A lysine juts from a loop of our target, a DUF961 domain-containing protein, and acidic side chains from an antibody Fv reach out to meet it. Every structure and binding effect we discuss is computed, not measured.

Here is the target: MYKVVAIKNYEFTRDIIVESQNSKQQYTAFDDSDLIGNDQFSFVKEQEIYDCKLGILGEANPSGETFDVLSKEKVGKMNLLKVSNSDGDNFYLPATADIKIGSQIKLNVKRYDLLSVNNIINDRTL

And here is the starting Fv: VH: QVQLQQSGPELVRPGVSVKISCKGSGYTFTDAEMHWVKQSHAESLEWIGVIDPEDGTTNYNQKFKDKATMTVDISSSTAYLELARLTSEDSAIYYCARDLSGLFFLDYWGQGTLVTVSS VL: DIVMTQTPKFLLVSAGDKVTITCKASQSVSGYLTWYQQKPGQSPKLLIYYVFLRYTGVPDRFTGSGYGTDFTFTISTVQAEDLAVYFCQQAGKNLLTFGGGTKVEIK

The two are predicted to dock like this:
Amino acid sequence: MYKVVAIKNYEFTRDIIVESQNSKQQYTAFDDSDLIGNDQFSFVKEQEIYDCKLGILGEANPSGETFDVLSKEKVGKMNLLKVSNSDGDNFYLPATADIKIGSQIKLNVKRYDLLSVNNIINDRTL
Amino acid sequence: QVQLQQSGPELVRPGVSVKISCKGSGYTFTDAEMHWVKQSHAESLEWIGVIDPEDGTTNYNQKFKDKATMTVDISSSTAYLELARLTSEDSAIYYCARDLSGLFFLDYWGQGTLVTVSS
Amino acid sequence: DIVMTQTPKFLLVSAGDKVTITCKASQSVSGYLTWYQQKPGQSPKLLIYYVFLRYTGVPDRFTGSGYGTDFTFTISTVQAEDLAVYFCQQAGKNLLTFGGGTKVEIK
Repeated sequence: MYKVVAIKNYEFTRDIIVESQNSKQQYTAFDDSDLIGNDQFSFVKEQEIYDCKLGILGEANPSGETFDVLSKEKVGKMNLLKVSNSDGDNFYLPATADIKIGSQIKLNVKRYDLLSVNNIINDRTL
Repeated sequence: QVQLQQSGPELVRPGVSVKISCKGSGYTFTDAEMHWVKQSHAESLEWIGVIDPEDGTTNYNQKFKDKATMTVDISSSTAYLELARLTSEDSAIYYCARDLSGLFFLDYWGQGTLVTVSS
Repeated sequence: DIVMTQTPKFLLVSAGDKVTITCKASQSVSGYLTWYQQKPGQSPKLLIYYVFLRYTGVPDRFTGSGYGTDFTFTISTVQAEDLAVYFCQQAGKNLLTFGGGTKVEIK
């Protein structure tokens, strides 16, 4: 569960700053649903709490942030790996043969992506 | 070991149809989407479309919507691409390619099927 | 529609050289860029996915980077077996789009 702290609009996209209600850590979630989707996240408002799923865009790096690979999860048509950071917050990566459940991965995180809000999925599919 | 085995080369006349097969093995066929890609020459890859074997849902590149038909036979773990009303512009290598994550990176490709349309 | 401009189209290099290939999208906010290698007479093979991640068995000399509309693929020390055509690929609005390819030859 995440509280929306702020919304920063750009020409075609927005950044949604969210606070984990578990860890109180903040993440900037990239939202491109207005550009490539059907405005699926237009209902999202500041100071409200939502069930959000965040993807990670990151580079493998031995000095990076550590994530524990917990399980596989299907989100819409996406097959994802659920991962957890040191604060106990969950994120998602693409399922591939090279990342095993129960392992750790170290990432230099470049961006967090807003994948779903209250089980409404940003339609990245074809 | 994941393998996508495609049907052999086709030499056909203009105006007929051809149906290319792609048999998946080494994984659960319904766990991944199947894409089709056209290669007209060494530096020209064009996406034709994707089919989800689990529910038969398809999405086509608009350029191929009246040319190509994608189907699957789950019982044989085989995807099919049918190309209609062939012309010389349809002469190419056609690949099937697997998308396990649904995030549109194609981790395994078939060997390709050469289609030659000659008058 | 998103146009992928891949440069250069051709590189003739020596073994041990650094190879840099660029893909630029005409517009993009999804940013999920993929790199494929196609050796002579073979099918394409996945090298880099999710902009940065190397697929299983891909050597460390292959790297991807970029953000937004500008993406770079690098071979740090090219080897003879790297003779291939390289393609970038992006997926966005219900369409997969490939770059025009870069042929890398080793002299």

Numbering runs sequentially along each chain. Antibody residues carry VH or VL; all others, including that lysine, Lys77, are the target's.

## Step 1

We begin with VH Thr57Asp, VL Tyr49Ser and VL Tyr50Leu. The threonine grazes Lys77, VL Tyr49 hydrogen-bonds to Thr96 and Asp98, and VL Tyr50 rests on Leu57 and Pro94. The predicted consequence: binding worsens. The aspartate pairs with Lys77, but the serine loses touch and the leucine keeps only Leu57, so one salt bridge may not repay the lost aromatic surface.

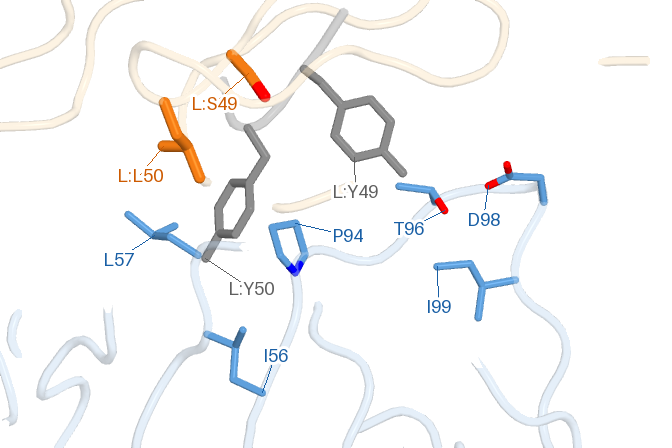
VL Tyr49Ser and Tyr50Leu near Leu57, Pro94 and Thr96, with old side chains gray, new ones orange and target residues blue. In every panel, a dashed line is a polar contact in that particular model; the discussion ignores those that don't recur across predictions.

## Step 2

Next come VH Gly102Asp, VH Phe104Leu and VL Val51Trp. The glycine brushes Lys77 and Met78, the phenylalanine covers Arg124 through Leu126, and the valine meets Leu57. Together the mutations are predicted to leave the antibody binding far less tightly. No reliable pose emerges, so crowding by the aspartate or tryptophan is only a guess.

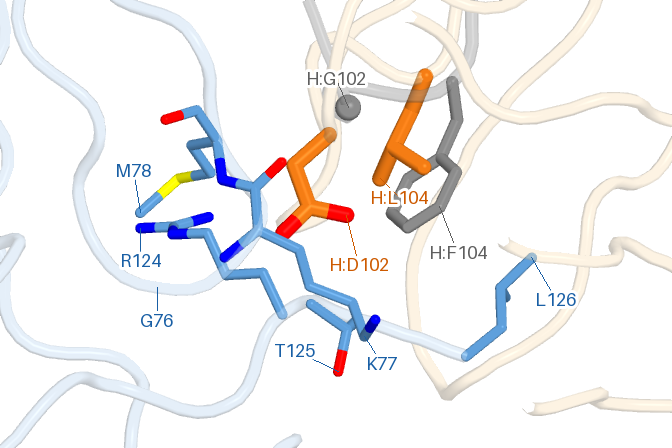
VH Gly102Asp and Phe104Leu, overlaid on the earlier pose, near Met78 and Arg124.

## Step 3

VH Asp52Tyr replaces a salt-bridge partner of Lys77, while VL Tyr49Lys and VL Val51Lys alter the contacts with Thr96, Asp98 and Leu57. These substitutions sharply reduce predicted affinity. The complex cannot be placed confidently, though removing an acid and adding lysines plausibly suits this lysine- and arginine-rich site poorly.

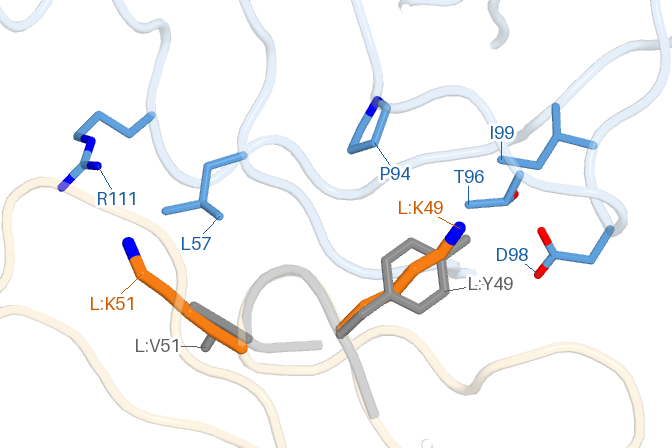
VL Tyr49Lys and Val51Lys, overlaid on the earlier pose, near Leu57 and Asp98.

## Step 4

Now take VH Phe104Leu, VH Phe105Tyr and VL Phe52Asn. These rings cover, respectively, Arg124 through Leu126, Pro94 and Thr96, and Leu57 through Glu59 plus Lys110. In the model, binding worsens. The asparagine hydrogen-bonds to the Gly58 backbone, but all three positions lose packing, and VH Glu54 and Asp55 lose their salt bridges. Either loss could matter.

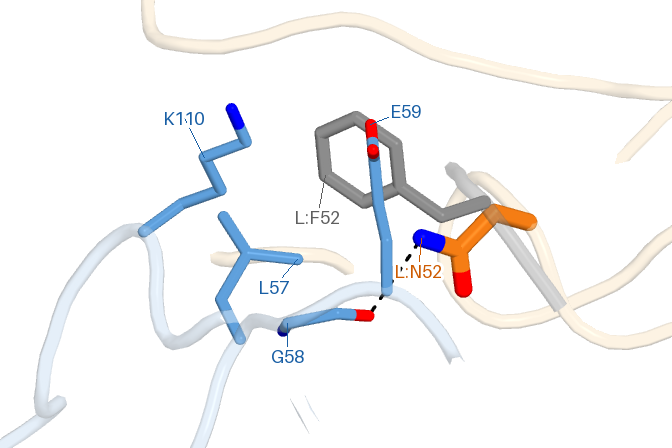
VL Phe52Asn beside Leu57, Gly58, Glu59 and Lys110.

## Step 5

We try VH Asp31Ser, VL Tyr32Asn and VL Leu53Phe. The aspartate's backbone bonds to Asn79, the tyrosine contacts Leu57, Arg124 and Asp113, and the leucine skims Gly58 and Ala60. The antibody is expected to bind about as tightly. Serine keeps the backbone bond, and the phenylalanine's packing on Leu93 and Leu107 perhaps offsets the asparagine's loss of contact.

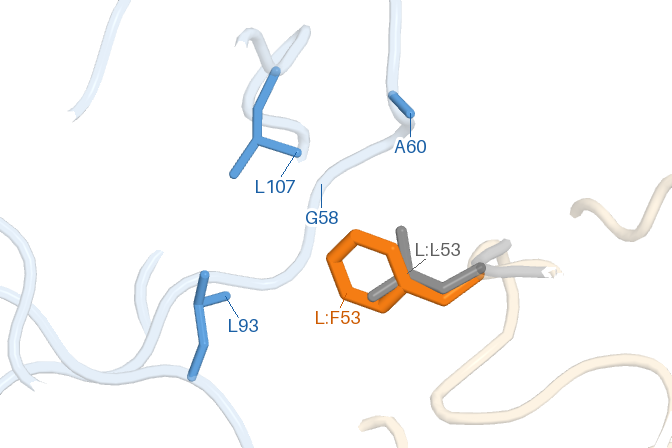
VL Leu53Phe near Leu93 and Leu107.

## Step 6

Here are VL Ser30Lys, Tyr32Arg and Tyr49Phe. The serine lightly touches Asp32, Ile36, Arg111 and Arg124; the tyrosines hydrogen-bond to Asp113 and to Thr96 and Asp98. The substitutions are roughly neutral for predicted affinity. In a shifted pose, the lysine pairs with Asp32 and lies against Leu35 and Ile36, possibly balancing what both tyrosine positions give up.

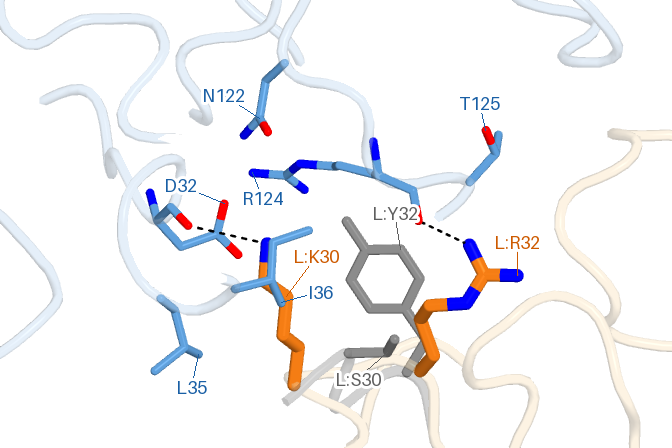
VL Ser30Lys and Tyr32Arg near Asp32, Leu35 and Arg124, with the old antibody overlaid on the new pose.

## Step 7

Consider VH Glu33Gln, VL Ser28Thr and VL Gly92Leu. The glutamate barely reaches Lys77, the serine has no lasting contact, and the glycine grazes Arg124. Computed binding improves, and all three enter the running best. The leucine packs on Ile36, the threonine brushes Leu35, and the glutamine stays near Lys77. Covering that hydrophobic helical patch may help, though no mutation is isolated.

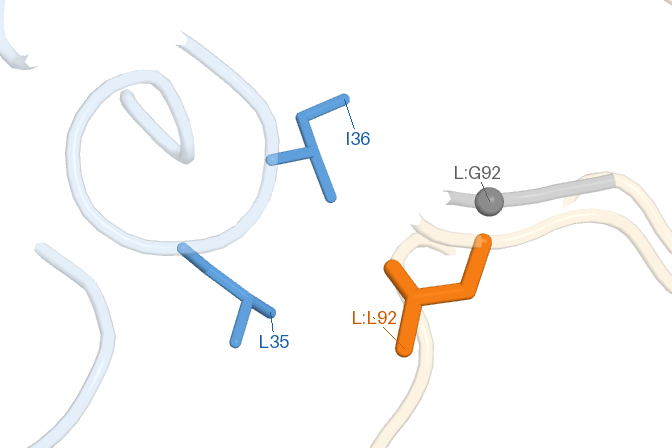
VL Gly92Leu beside Leu35 and Ile36.

## Step 8

VH Asp55Asn changes another partner of Lys77, VH Thr58Ile a residue without steady contact, and VH Ser101Ala one that packs on Pro94 and bonds backbone to backbone with Asn79. The antibody is now predicted to bind less tightly. Alanine preserves both contacts and isoleucine adds none, but asparagine lets go of Lys77. That lost charge pair is one suspect; VL Tyr49 also releases Thr96.

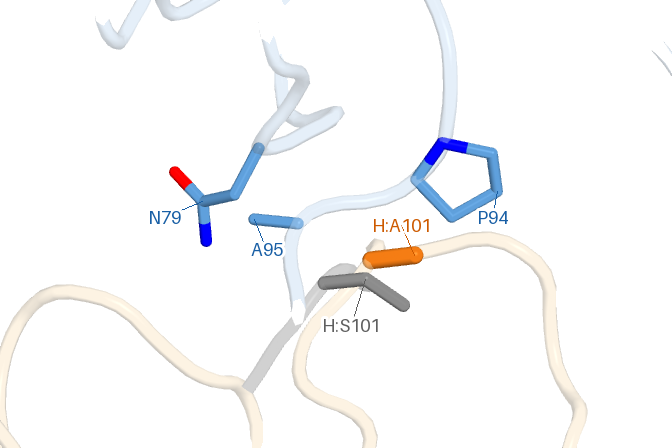
VH Ser101Ala near Asn79, Pro94 and Ala95.

## Step 9

VL Ala91Gly removes a methyl group that has no steady target contact. The substitution leaves predicted affinity about level and is not kept. Glycine makes no contact either, consistent with little effect.

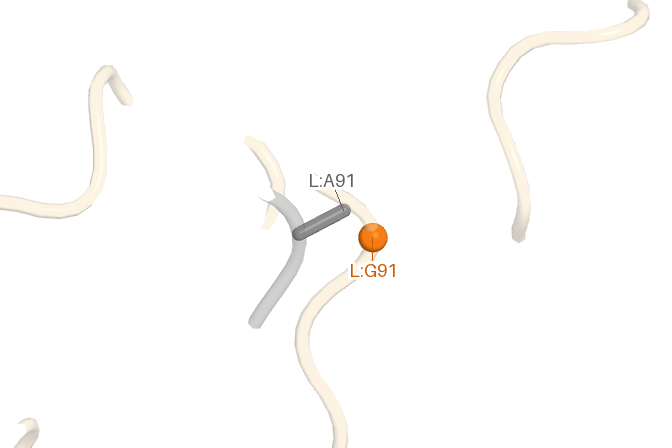
VL Ala91Gly, with no target residue close enough to draw.

## Step 10

Next are VH Gln33Glu and VH Thr57Glu, both at residues grazing Lys77, and VL Leu53Ile, at one grazing Gly58, Ala60 and Leu107. In the model, binding holds. The pose shifts, VH Glu57 pairs with Lys77, and the isoleucine meets Leu57, Gly58 and Lys110. Hydrogen bonds lost from VL Tyr49 and Tyr50 may cancel those gains.

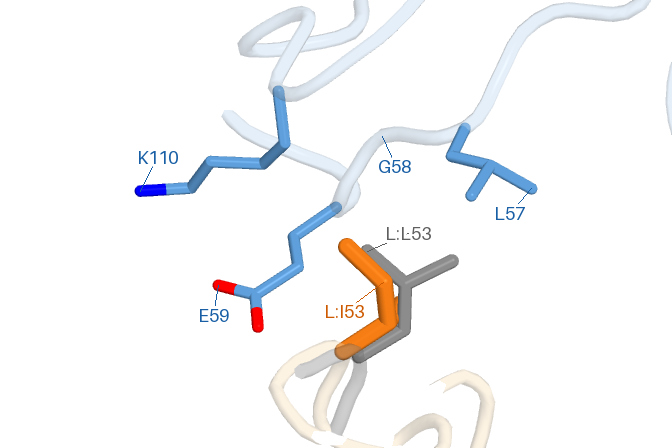
VL Leu53Ile near Leu57, Gly58 and Lys110, with the old antibody overlaid on the new pose.

## Step 11

Now we combine VL Val29Ile, Tyr55His and Ala91Gly. Only the tyrosine touches the target, faintly, at Asp98. The antibody is expected to bind more tightly, and all three join the running best. Their own contacts stay the same, while VL Thr56 gains a hydrogen bond to Asp98 and VL Lys93 moves from Ile36 to Arg124. The benefit may be indirect, through loop shape.

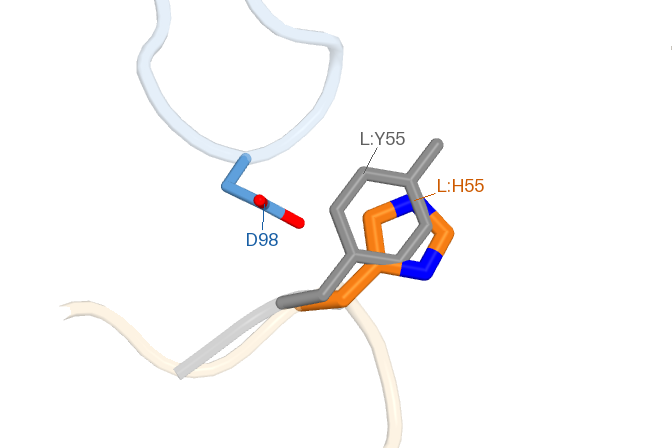
VL Tyr55His beside Asp98.

## Step 12

VL Leu53Ile returns alone, replacing the leucine that skims Gly58, Ala60 and Leu107. The substitution reduces predicted affinity. Isoleucine packs along Leu57 through Glu59, but VL Tyr49 and Tyr50 slip off Thr96 and Pro94. Its branching may disturb those neighbours, a cost that companion mutations could have masked in step 10.

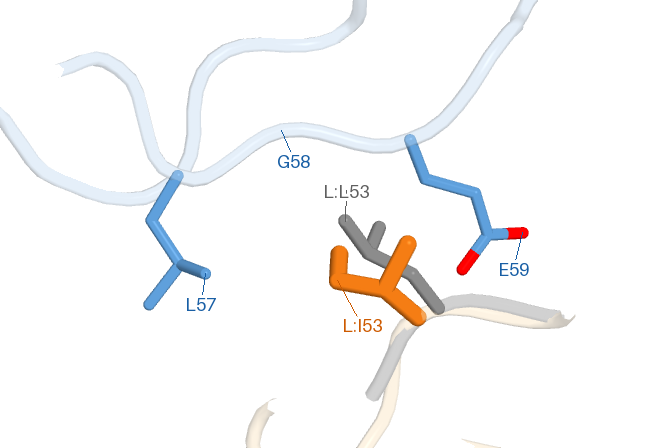
VL Leu53Ile near Leu57, Gly58 and Glu59, with the old antibody overlaid on the new pose.

## Step 13

Take VH Asn59Leu, VH Phe104Arg and VL Phe52Met, at residues lying against Leu126, Thr125, and the Leu57 strand with Lys110, respectively. Computed binding worsens greatly. Leucine keeps Leu126, methionine loses Leu57, and arginine only skims Arg124 through Leu126. Lost aromatic packing and a positive charge near Arg124 could both contribute.

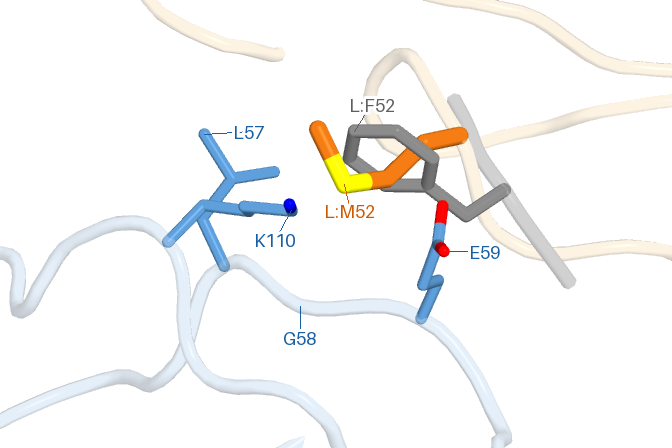
VL Phe52Met beside Leu57, Gly58, Glu59 and Lys110.

## Step 14

VL Ser30Ile replaces a serine that now hydrogen-bonds to Asp32 and, through its backbone, to Arg111. This is predicted to leave the antibody binding more tightly, and the variant becomes the running best. Isoleucine packs on Phe30, Asp32 and Leu35; as the pose shifts, VH Asp31 pairs with Lys72 and VH Asp52 with Lys74. Burying nonpolar surface seems worth more here than the serine's hydrogen bonds.

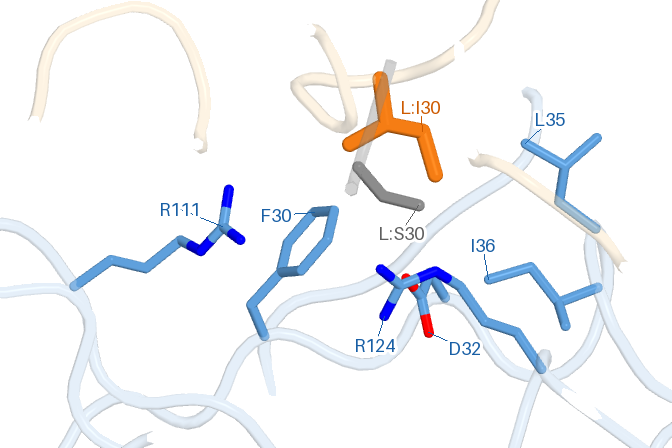
VL Ser30Ile among Phe30, Asp32, Leu35 and Ile36.

## Step 15

VH Ser101Asp changes the residue that sits on Pro94 and bonds to the Asn79 backbone. The substitution greatly reduces predicted affinity. Aspartate still touches Pro94, but the backbone bond goes, as does the pairing of VH Asp52 with Lys74. This spot may have little tolerance for a partly buried charge.

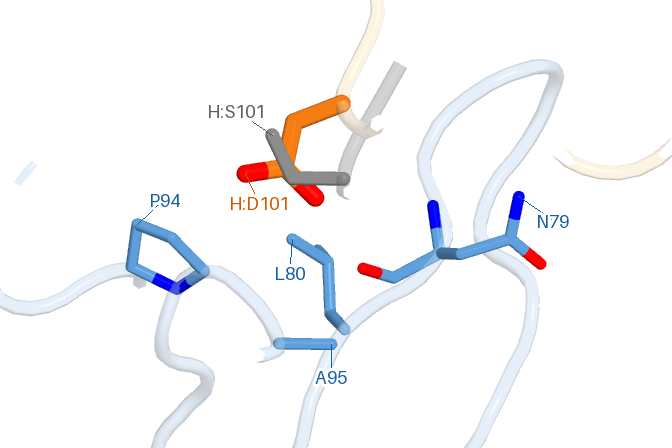
VH Ser101Asp near Asn79, Leu80 and Pro94.

## Step 16

We try VH Gln33Glu, VH Ser101Thr and VL Ile30Ser. The glutamine now hydrogen-bonds to the Lys77 backbone, the serine holds Asn79 and Pro94, and the isoleucine covers Phe30, Asp32 and Leu35. Modelled binding worsens. Threonine retains its predecessor's contacts, but glutamate loses the hydrogen bond, and VL Ser30 trades the packing for a backbone bond to Arg111 as the pose shifts. Undoing step 14 likely explains at least part.

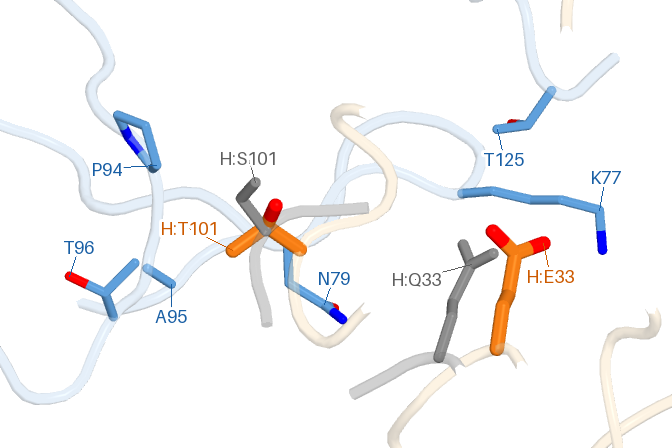
VH Ser101Thr and Gln33Glu near Lys77, Asn79 and Pro94.

## Step 17

VL Tyr32Trp replaces a tyrosine that now hydrogen-bonds to Asp32 and leans on Arg124. The antibody is expected to bind far less tightly. Tryptophan keeps Arg124 but loses Asp32, and the salt bridges gained in step 14 disappear. Since asparagine and arginine were tolerated in earlier combinations, the trouble may be bulk in this newer pose.

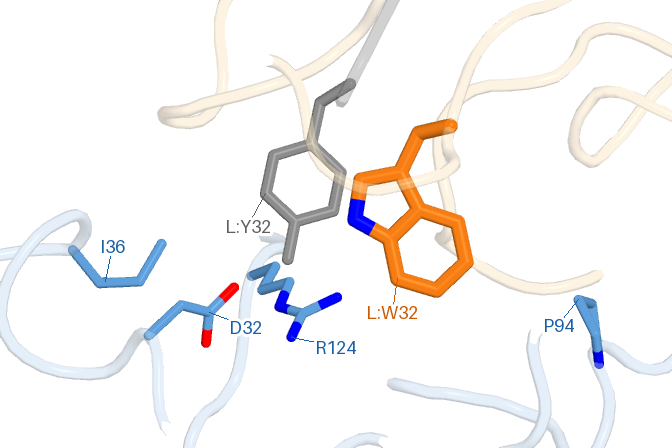
VL Tyr32Trp near Asp32, Ile36 and Arg124.

## What this target wants

The overall best comes from step 14 and is predicted to bind far better than the start. It carries VH Glu33Gln with VL Ser28Thr, Val29Ile, Ser30Ile, Tyr55His, Ala91Gly and Gly92Leu.

Its sequence is: VH: QVQLQQSGPELVRPGVSVKISCKGSGYTFTDAQMHWVKQSHAESLEWIGVIDPEDGTTNYNQKFKDKATMTVDISSSTAYLELARLTSEDSAIYYCARDLSGLFFLDYWGQGTLVTVSS VL: DIVMTQTPKFLLVSAGDKVTITCKASQTIIGYLTWYQQKPGQSPKLLIYYVFLRHTGVPDRFTGSGYGTDFTFTISTVQAEDLAVYFCQQGLKNLLTFGGGTKVEIK

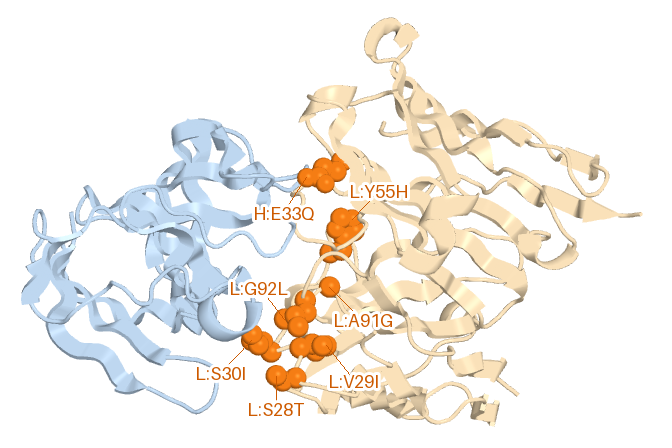
The final complex, with the target pale blue, the antibody pale orange and side chains that differ from the start as orange spheres.

The predictions favor acids at VH 31, 52, 54 and 55, facing Lys72, Lys74 and Lys77, although an extra acid at VH 57 brings no evident benefit. In the centre, they favor a small, uncharged serine at VH 101, bonding backbone to backbone with Asn79, while VH Leu100, Leu103 and Phe105 cover Met78 and Pro94 through Ala97.

On VL, they favor hydrophobic isoleucine at 30 against Phe30 and Leu35, tyrosine at 32 between Asp32 and Arg124, and leucine at 53. Aromatic rings at VL 50 and 52 over Leu57, and at VH 104 over Thr125, look worth keeping, though they are only changed in combination.

The predictions argue most clearly against aspartate at VH 101, tryptophan at VL 32 and isoleucine alone at VL 53, and more tentatively against removing the acids around Lys77 or placing a positive charge at VH 104.